A tyrosine in a loop between two helices is the most distinctive residue of this site: a large aromatic ring on a surface that is otherwise mostly helical. The target is the flagellar protein FliT from Bacillus, a chaperone of flagellar assembly. The binder is a minibinder of 94 residues.

Target sequence: MDRLNHLLQLTESLIKLTKTSIKNEREHQIEQMDKLLAERDVNIKHLKPPYSPEEIEKGRVLVQLDQQLRKQLEAFKMEIKKDIIQLKVTKQSTQKYVSPYEQQSMDGMFYDKRK
Starting binder sequence: EDEEDEEEEEEEIEELEEDEEEIREAMEEFQERFTDLFGDGGFSPSPQQEVLLMINKITRKIRKEIKSLHEQLKKEEKEEKKEKKRRREDEKEK

Predicted complex (target, then binder):
């Protein structure tokens, strides 16, 4: 297998893996992502010039695929952030935490509810 | 104390979001510069290795952020589970 084909296959697998963040599969998706990225890292570091015209063209494809992968990784990350924020909102509602006291600290309504 | 914890958590999330934006902008700017070096005719294959190493570095950073955020989410979910279990046991004792 030539050096660029393997990198293309790893990157395509990553794109497929991260197409959708699936909450119940997220742990598995991250474990596989970590494995594939580590393998890609090793292969990229071993890829040294000179390159054939074929390898240059495959390198251009790889950069394009990596841009797609990066967008999917950012979206994957945003889903986790959203879940963290949602959990914090739910936690506040359950605890009946009083957020308005934070706002009133400079207006003089901030008093005595602090311990 | 609950107020301080909430403010610290919000600040941590905001810092992560700001760092992400800065990293993303720097990565896009750097990629555009390297694409210019490649896009004009492909005379110089040497920059291809540098571009590939750079995109790999960017992707590894995003991986680290994803893992960090996932661990944070798991930690908070575990704490929420423990809190709900404690409340149920308190209700049973009454």
């Amino acid at each position: 297998m030539d050096r660029l084909n393997h990198l293309l296959q790893l990157t395509e697998s990553l794109i497929k893996l991260t197409k959708t963040s699936i909450k119940n599969e997220r742990e598995h998706q991250i474990e596989q992502m970590d494995k594939l990225l580590a393998e890609r890292d090793v292969n990229i570091k071993h890829l040294k010039p000179p390159y054939s015209p074929e390898e240059i063209e495959k390198g251009r494809v790889l950069v394009q695929l990596d841009q797609q992968l990066r967008k999917q990784l950012e979206a994957f990350k945003m889903e986790i952030k959203k879940d963290i924020i949602q959990l914090k909102v739910t936690k506040q509602s359950t605890q009946k935490y009083v957020s308005p006291y934070e706002q009133q600290s400079m207006d003089g309504m901030f008093y005595d509810k602090r311990k | 104390e609950d107020e301080e914890d909430e403010e610290e958590e919000e600040e941590e999330i905001e810092e992560l979001e700001e760092d992400e934006e800065e990293i993303r902008e720097a990565m896009e700017e750097f990629q555009e510069r390297f694409t210019d070096l490649f896009g004009d005719g492909g005379f110089s294959p040497s920059p291809q290795q540098e571009v590939l190493l750079m995109i790999n570095k960017i992707t590894r950073k995003i991986r680290k952020e994803i893992k960090s955020l996932h661990e944070q989410l798991k930690k908070e979910e575990k704490e929420e589970k423990k809190e709900k279990k404690r409340r149920r046991e308190d209700e049973k004792e009454k």

That tyrosine is the target's Y51. Beyond it, the target's helices offer nonpolar residues such as I30, L37, V63, L73 and I84, interspersed with charged ones such as E27, D34, D41 and K77. The binder answers with two helices, and helix 2 makes most of the contacts. Everything here, poses and outcomes alike, is computed from predicted structures and judged at the interface, not measured. Each mutant is compared with the best design so far, which at first is the starting design.

## Mutant 1: Q49, H70 and R87

The edits are Q to L at position 49, H to Q at position 70 and R to M at position 87, all in helix 2. The predicted effect is negative, so none is kept. Q49's side chain hydrogen-bonds to the backbone of the target's L47; L49 cannot, and only grazes the loop. Q70 still rests against R26, E27 and I30 but loses H70's hydrogen bond to E27. Position 87 is marginal in both versions. Lost hydrogen bonding may explain the drop, though the three edits can't be separated.

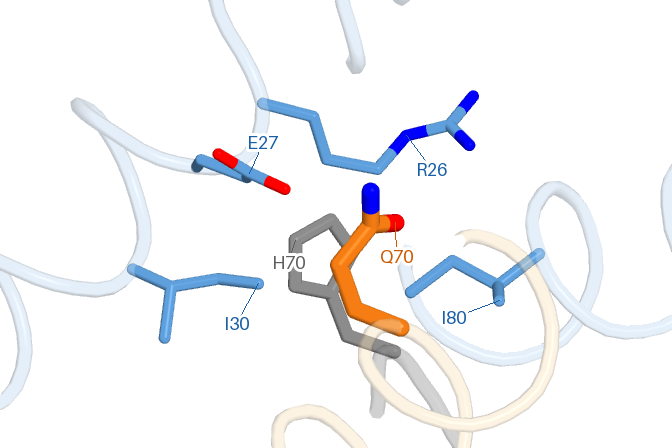
H to Q at position 70, with the old side chain in gray, the new one in orange and the target's R26, E27, I30 and I80 in blue. Throughout, dashed lines are the polar contacts of just the one model drawn; the text counts only contacts that most of the models share.

## Mutant 2: G39, Q48 and E65

This mutant combines G to E at position 39, in the loop between the binder's helices, with Q to I at position 48 and E to P at position 65, both in helix 2. It is predicted to bind about as well as the best design so far, which stays in place. Q48 touches Y51 and hydrogen-bonds to the backbone of E55. I48 gives up that bond but lies against both Y51 and I56. P65 loses a salt bridge with K77, keeping only contact, and E39 finds no lasting partner. Gains and losses may simply offset each other.

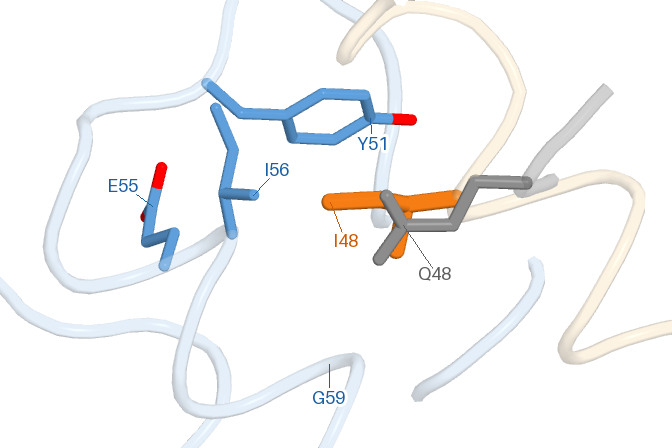
Q to I at position 48, with the target's Y51, E55, I56 and G59.

## Mutant 3: P45, L53 and E77

Next come P to E at position 45, in the loop, and L to T at position 53 and E to Q at position 77, in helix 2. The predicted effect is neutral, and the best design so far is unchanged. E45 settles against P50 and Y51, where P45 has only a glancing contact with Y51. T53 loses most of L53's contact with I44 and K45, as expected of a smaller, more polar side chain. Position 77 sits at the edge, and Q77 touches only L87, lightly.

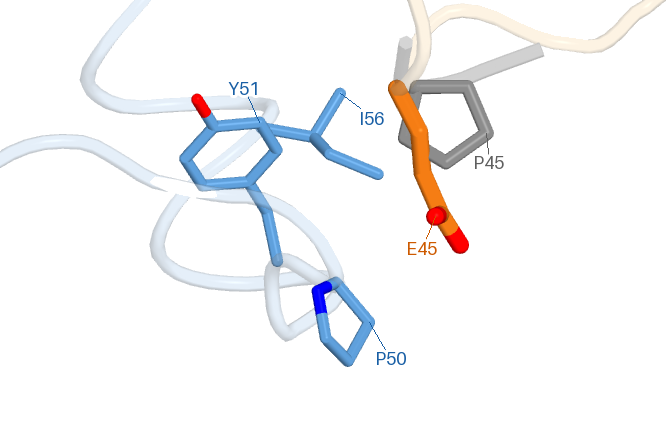
P to E at position 45, with the target's P50, Y51 and I56.

## Mutant 4: E17 and I66

Here the edits are E to A at position 17, in helix 1, and I to L at position 66, in the middle of helix 2. The mutant is predicted to bind worse and is set aside. I66 sits among I30, M33, L73, F76 and K77; L66 keeps all of these neighbors except I30. A17 gives up a faint contact with K81. Leucine is the same size as isoleucine but branches differently, so it may fill this pocket less well. The loss of E17's charge could also contribute, and nothing here separates the two.

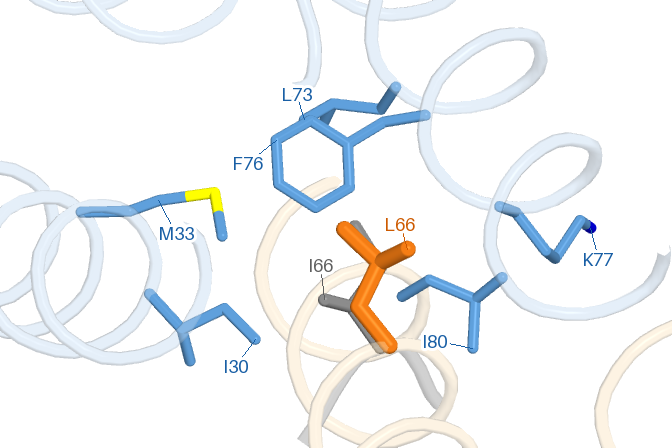
I to L at position 66, with the target's I30, M33, L73, F76, K77 and I80.

## Mutant 5: E6, E77 and R87

The edits are E to K at position 6, near the start of helix 1, and E to Q at position 77 and R to I at position 87, both in helix 2. There is no clear predicted change, so the best design so far stands. E6 hydrogen-bonds to Q92, and K6 loses that contact altogether. Q77 and I87 replace residues that only brush the target. The lost bond at this outer edge probably contributes little.

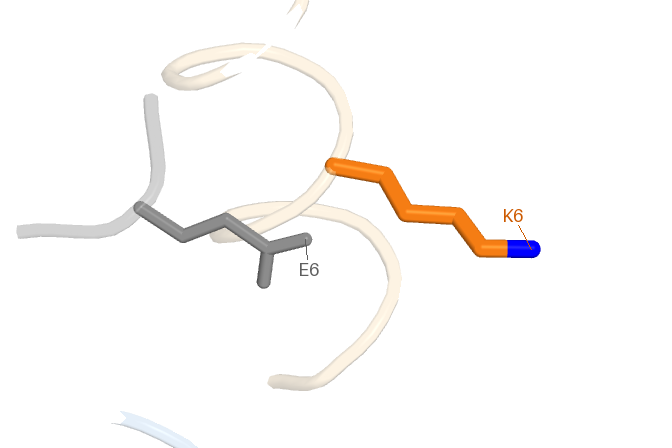
E to K at position 6, with the old binder laid onto the new pose and no target residue close enough to be drawn.

## Mutant 6: E6, L52 and I55

This mutant carries E to A at position 6 in helix 1, with L to I at position 52 and I to L at position 55 in helix 2. Prediction puts it level with the best design so far, and nothing is carried forward. A6 loses the hydrogen bond to Q92. I52 keeps L52's contact with L62 and adds I44 and L47, while L55 holds the same neighbors as I55, V63 and D66. Both helix 2 edits swap one nonpolar side chain for another of equal size, which may be why little changes.

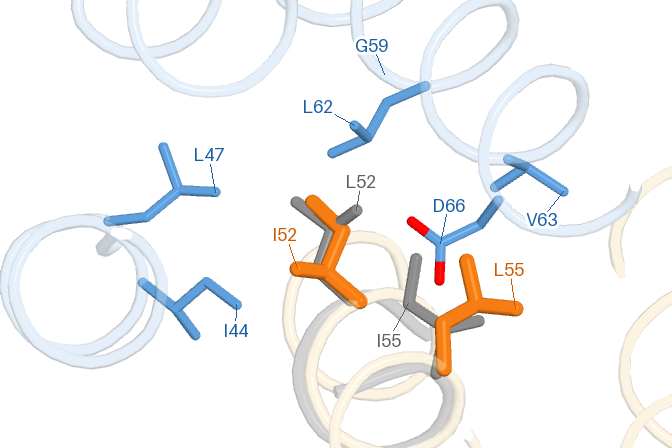
L to I at position 52 and I to L at position 55, with the target's I44, L47, G59, L62, V63 and D66.

## Mutant 7: E6 and E83

The edits are E to L at position 6, in helix 1, and E to N at position 83, late in helix 2. The predicted effect is again neutral, and the best design so far remains. L6, like K6, has no steady contact with the target once E6's bond to Q92 is gone. N83 exchanges a slight touch on Q95 for one on K91. Both positions lie at the rim, where the interface seems to depend little on the side chain.

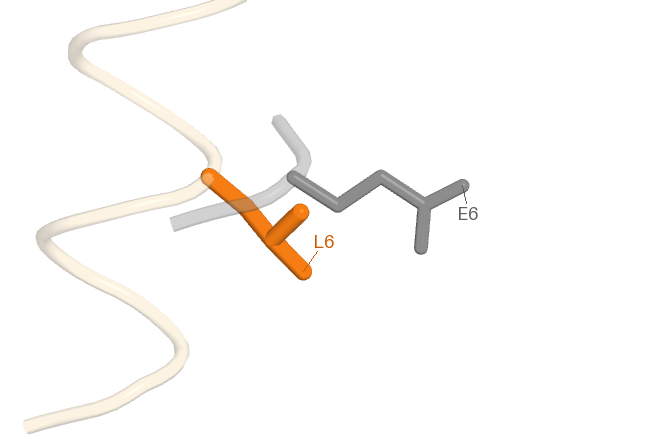
E to L at position 6, with the old binder laid onto the new pose and no target residue close enough to be drawn.

## Mutant 8: L52 and L69

Two edits in helix 2 make this mutant: L to F at position 52 and L to W at position 69. It is predicted to bind neither better nor worse, so both are dropped. F52 reaches L47, Y51 and G59 as well as L62, the one residue L52 contacts. W69 does the reverse: it keeps K77 and K81 but loses I80 and I84. A larger ring gains contact at one position and loses it at the other, and the two may cancel.

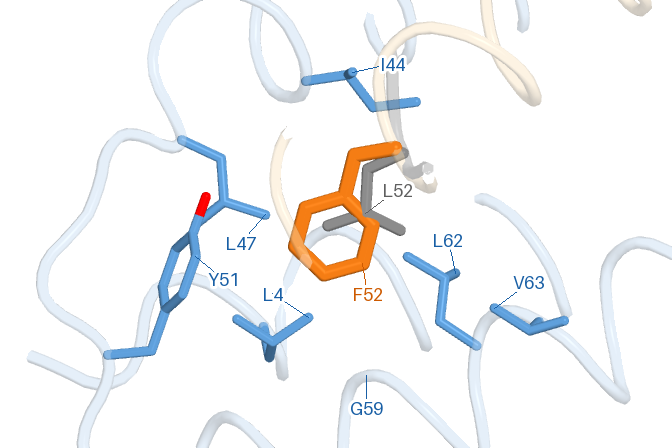
L to F at position 52, with the target's L4, I44, L47, Y51, G59, L62 and V63.

## Mutant 9: N56 and E83

The edits are N to D at position 56, mid-helix 2, and E to M at position 83. No real change is predicted, and the best design so far is kept. N56 hydrogen-bonds to D41 and touches I44. D56 stays against both and forms a salt bridge with R40, but its negative charge now sits beside D41's. Attraction on one side and repulsion on the other may balance. M83 loses a faint contact with Q95.

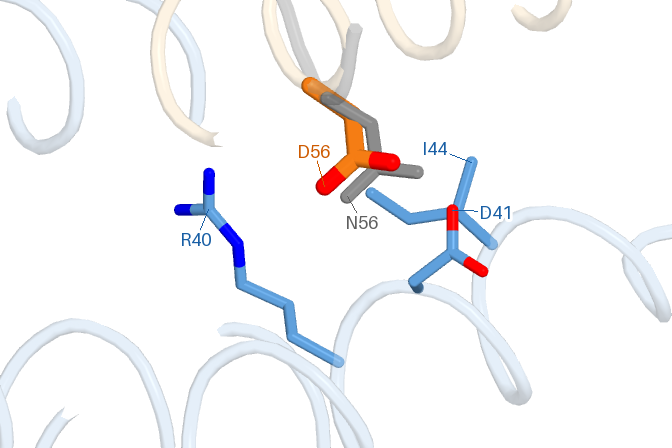
N to D at position 56, with the target's R40, D41 and I44.

## Mutant 10: F38, Q48 and K92

This mutant joins F to Y at position 38, at the end of helix 1, Q to F at position 48, early in helix 2, and K to N at position 92, near the binder's end. The predicted effect is positive, and all three edits are carried forward. Y38's side chain hydrogen-bonds to the backbone of I56 and R60 and lies against both residues; F38 has only a bond from its own backbone to R60. F48 loses Q48's bond to the backbone of E55 but covers Y51, I56 and G59. Position 92 touches nothing before or after. The added hydroxyl and the nonpolar ring both plausibly help, but their shares are unknown.

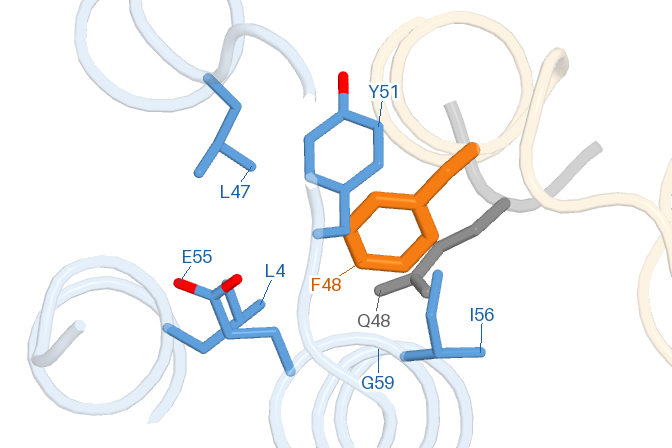
Q to F at position 48, with the target's L4, L47, Y51, E55, I56 and G59.

## Mutant 11: F43 and Q72

On that new background, the edits are F to D at position 43, in the loop, and Q to F at position 72, in helix 2. The mutant is predicted to bind better still, so both join the best design so far. F43 rests against I56, while D43 has no steady contact. Q72 and F72 both sit on I84, but phenylalanine offers it a larger, nonpolar surface, a plausible source of the gain. The contacts don't show what D43 contributes.

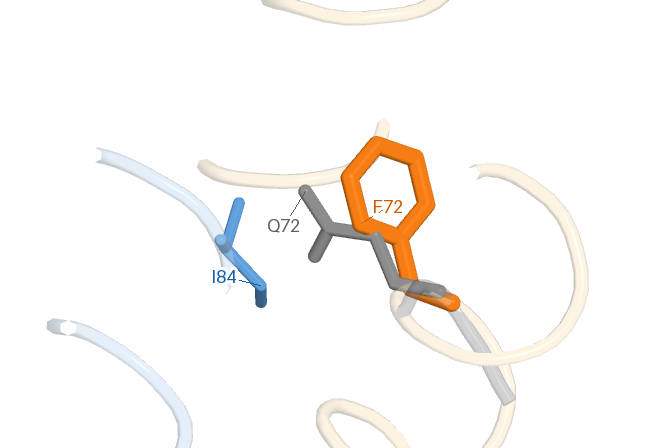
Q to F at position 72, with the target's I84.

## Mutant 12: P45, H70 and E80

The edits are P to D at position 45, in the loop, and H to Q at position 70 and E to H at position 80, in helix 2. The predicted effect is flat, and the best design so far stays. D45 comes to rest on Y51 and I56, and H80 makes fuller contact with L87 and K91 than E80 does. Q70 keeps R26 and I30 but loses E27, including the hydrogen bond. The new contacts may make up for that loss.

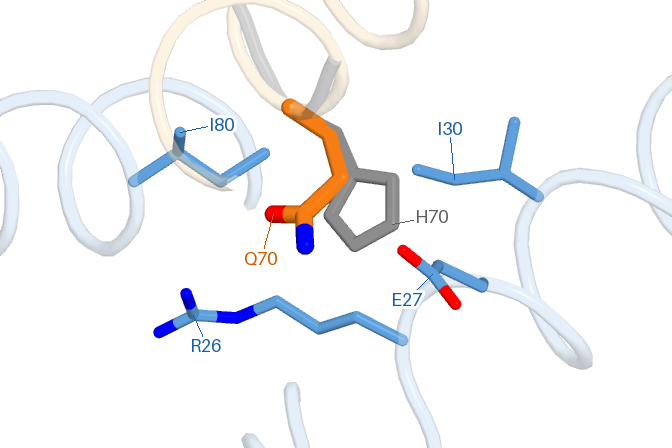
H to Q at position 70, with the target's R26, E27, I30 and I80.

## Mutant 13: E20, R63 and E80

Here E to K at position 20, in helix 1, joins R to L at position 63 and E to H at position 80, in helix 2. Prediction shows no meaningful difference, so the best design so far is unchanged. K20 loses E20's salt bridge with K77, as a positive charge must. L63 loses the salt bridge with D34 but still lies against M33, D34 and L37. H80 gains contact with L87. The nonpolar contact retained at position 63 may soften the loss of charge pairing.

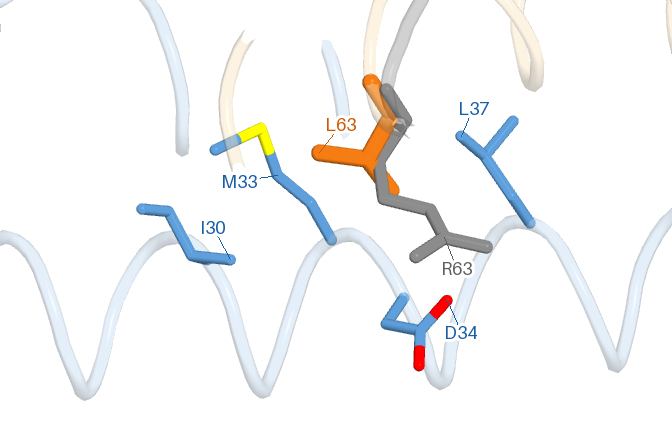
R to L at position 63, with the target's I30, M33, D34 and L37.

## Mutant 14: F48, I55 and E77

All three edits fall in helix 2: F to Y at position 48, I to E at position 55 and E to N at position 77. The mutant is predicted to bind far worse, and none is kept. Y48 hydrogen-bonds to the backbone of I56 but leaves L4 and Y51. E55 pairs with R70, yet puts a negative charge next to D66 where I55 is nonpolar. N77 loses a salt bridge with K23. The buried charge at position 55 is a plausible main cause, but not an isolated one.

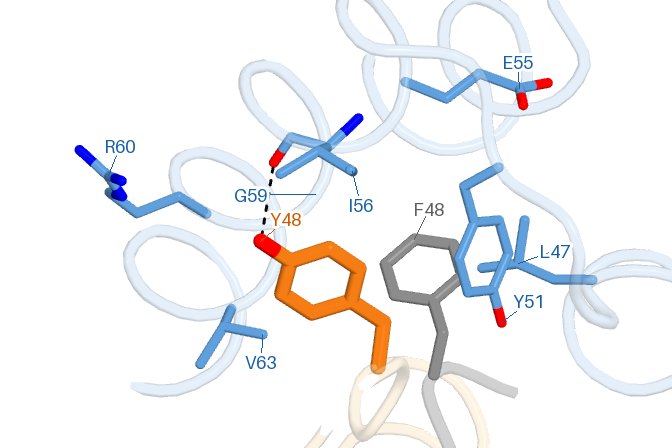
F to Y at position 48, with the target's L47, Y51, E55, I56, G59, R60 and V63.

## Mutant 15: P45, R63 and E80

This mutant pairs P to D at position 45, in the loop, with R to L at position 63 and E to H at position 80, in helix 2. It is predicted to bind about equally well, and the best design so far holds. This time D45 finds no steady contact. L63 again gives up the salt bridge with D34 while keeping M33, D34 and L37, and H80 again meets L87, now with K91. As before, leucine's nonpolar contact may compensate for the lost charge.

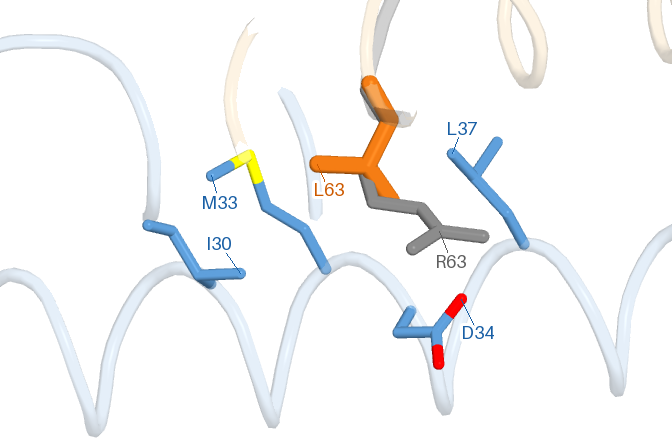
R to L at position 63, with the target's I30, M33, D34 and L37.

## Mutant 16: Y38, Q49 and N56

The edits are Y to F at position 38, at the end of helix 1, and Q to L at position 49 and N to G at position 56, in helix 2. The predicted effect is strongly negative, and the best design so far stays. F38 loses the hydrogen bonds to the backbone of I56 and R60. L49 loses those to the backbone of I44, K45 and L47, touching only L47. G56, with no side chain to offer, loses its bonds to R40 and D41. Removing so much hydrogen bonding at once likely explains the drop, though not which position matters most.

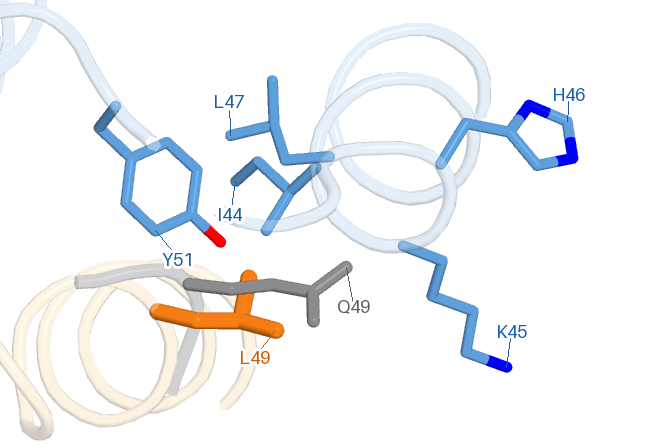
Q to L at position 49, with the target's I44, K45, H46, L47 and Y51.

## What this target wants from a binder

The overall best is mutant 11, predicted to bind far better than the starting design. It carries Y38, D43, F48, F72 and N92.

Final binder sequence: EDEEDEEEEEEEIEELEEDEEEIREAMEEFQERFTDLYGDGGDSPSPFQEVLLMINKITRKIRKEIKSLHEFLKKEEKEEKKEKKRRREDENEK

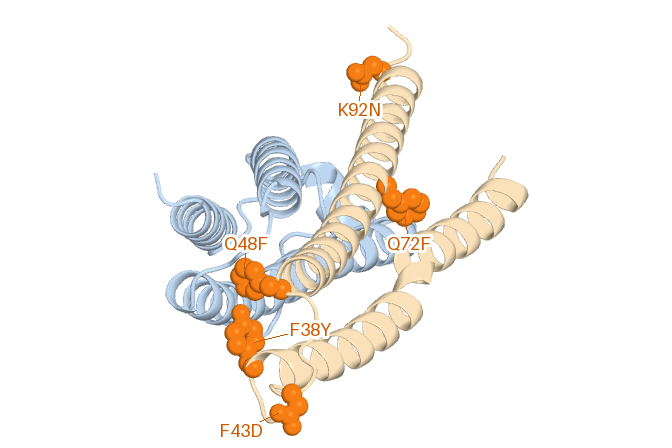
The whole final complex, with the target in pale blue, the binder in pale orange and the side chains that differ from the start as orange spheres.

The predictions favor a binder whose second helix lays a nonpolar face along the target, with polar side chains placed where the target's backbone and charges can be reached. Position 48 suits a large nonpolar side chain: F arrives with a gain, I is neutral, and Y appears in a mutant that fares far worse. Position 72 appears to favor F against I84. Positions 52, 55 and 69 should stay nonpolar, but the exact shape seems flexible. At position 66, I is the safer choice, since L appears only in a losing mutant.

Polar positions need more specific chemistry. Y at position 38 reaches the backbone of I56 and R60; it arrives with a gain, and its removal comes with a large loss. Q at position 49 serves the backbone around I44 to L47, and L there features in two losing mutants. Position 56 wants a side chain that can engage R40 or D41: N and D both serve, while G is part of a large loss.

Other positions look forgiving. R63's salt bridge with D34 can give way to leucine's contact, and changes at positions 6, 45, 80 and 83 leave the prediction level. H70 is reasonable to keep, but Q also passes once without harm.

What to avoid, then, is an acid at position 55 beside D66, and the loss of several hydrogen-bonding side chains at once. Because the edits came in groups, these remain expectations to test one position at a time.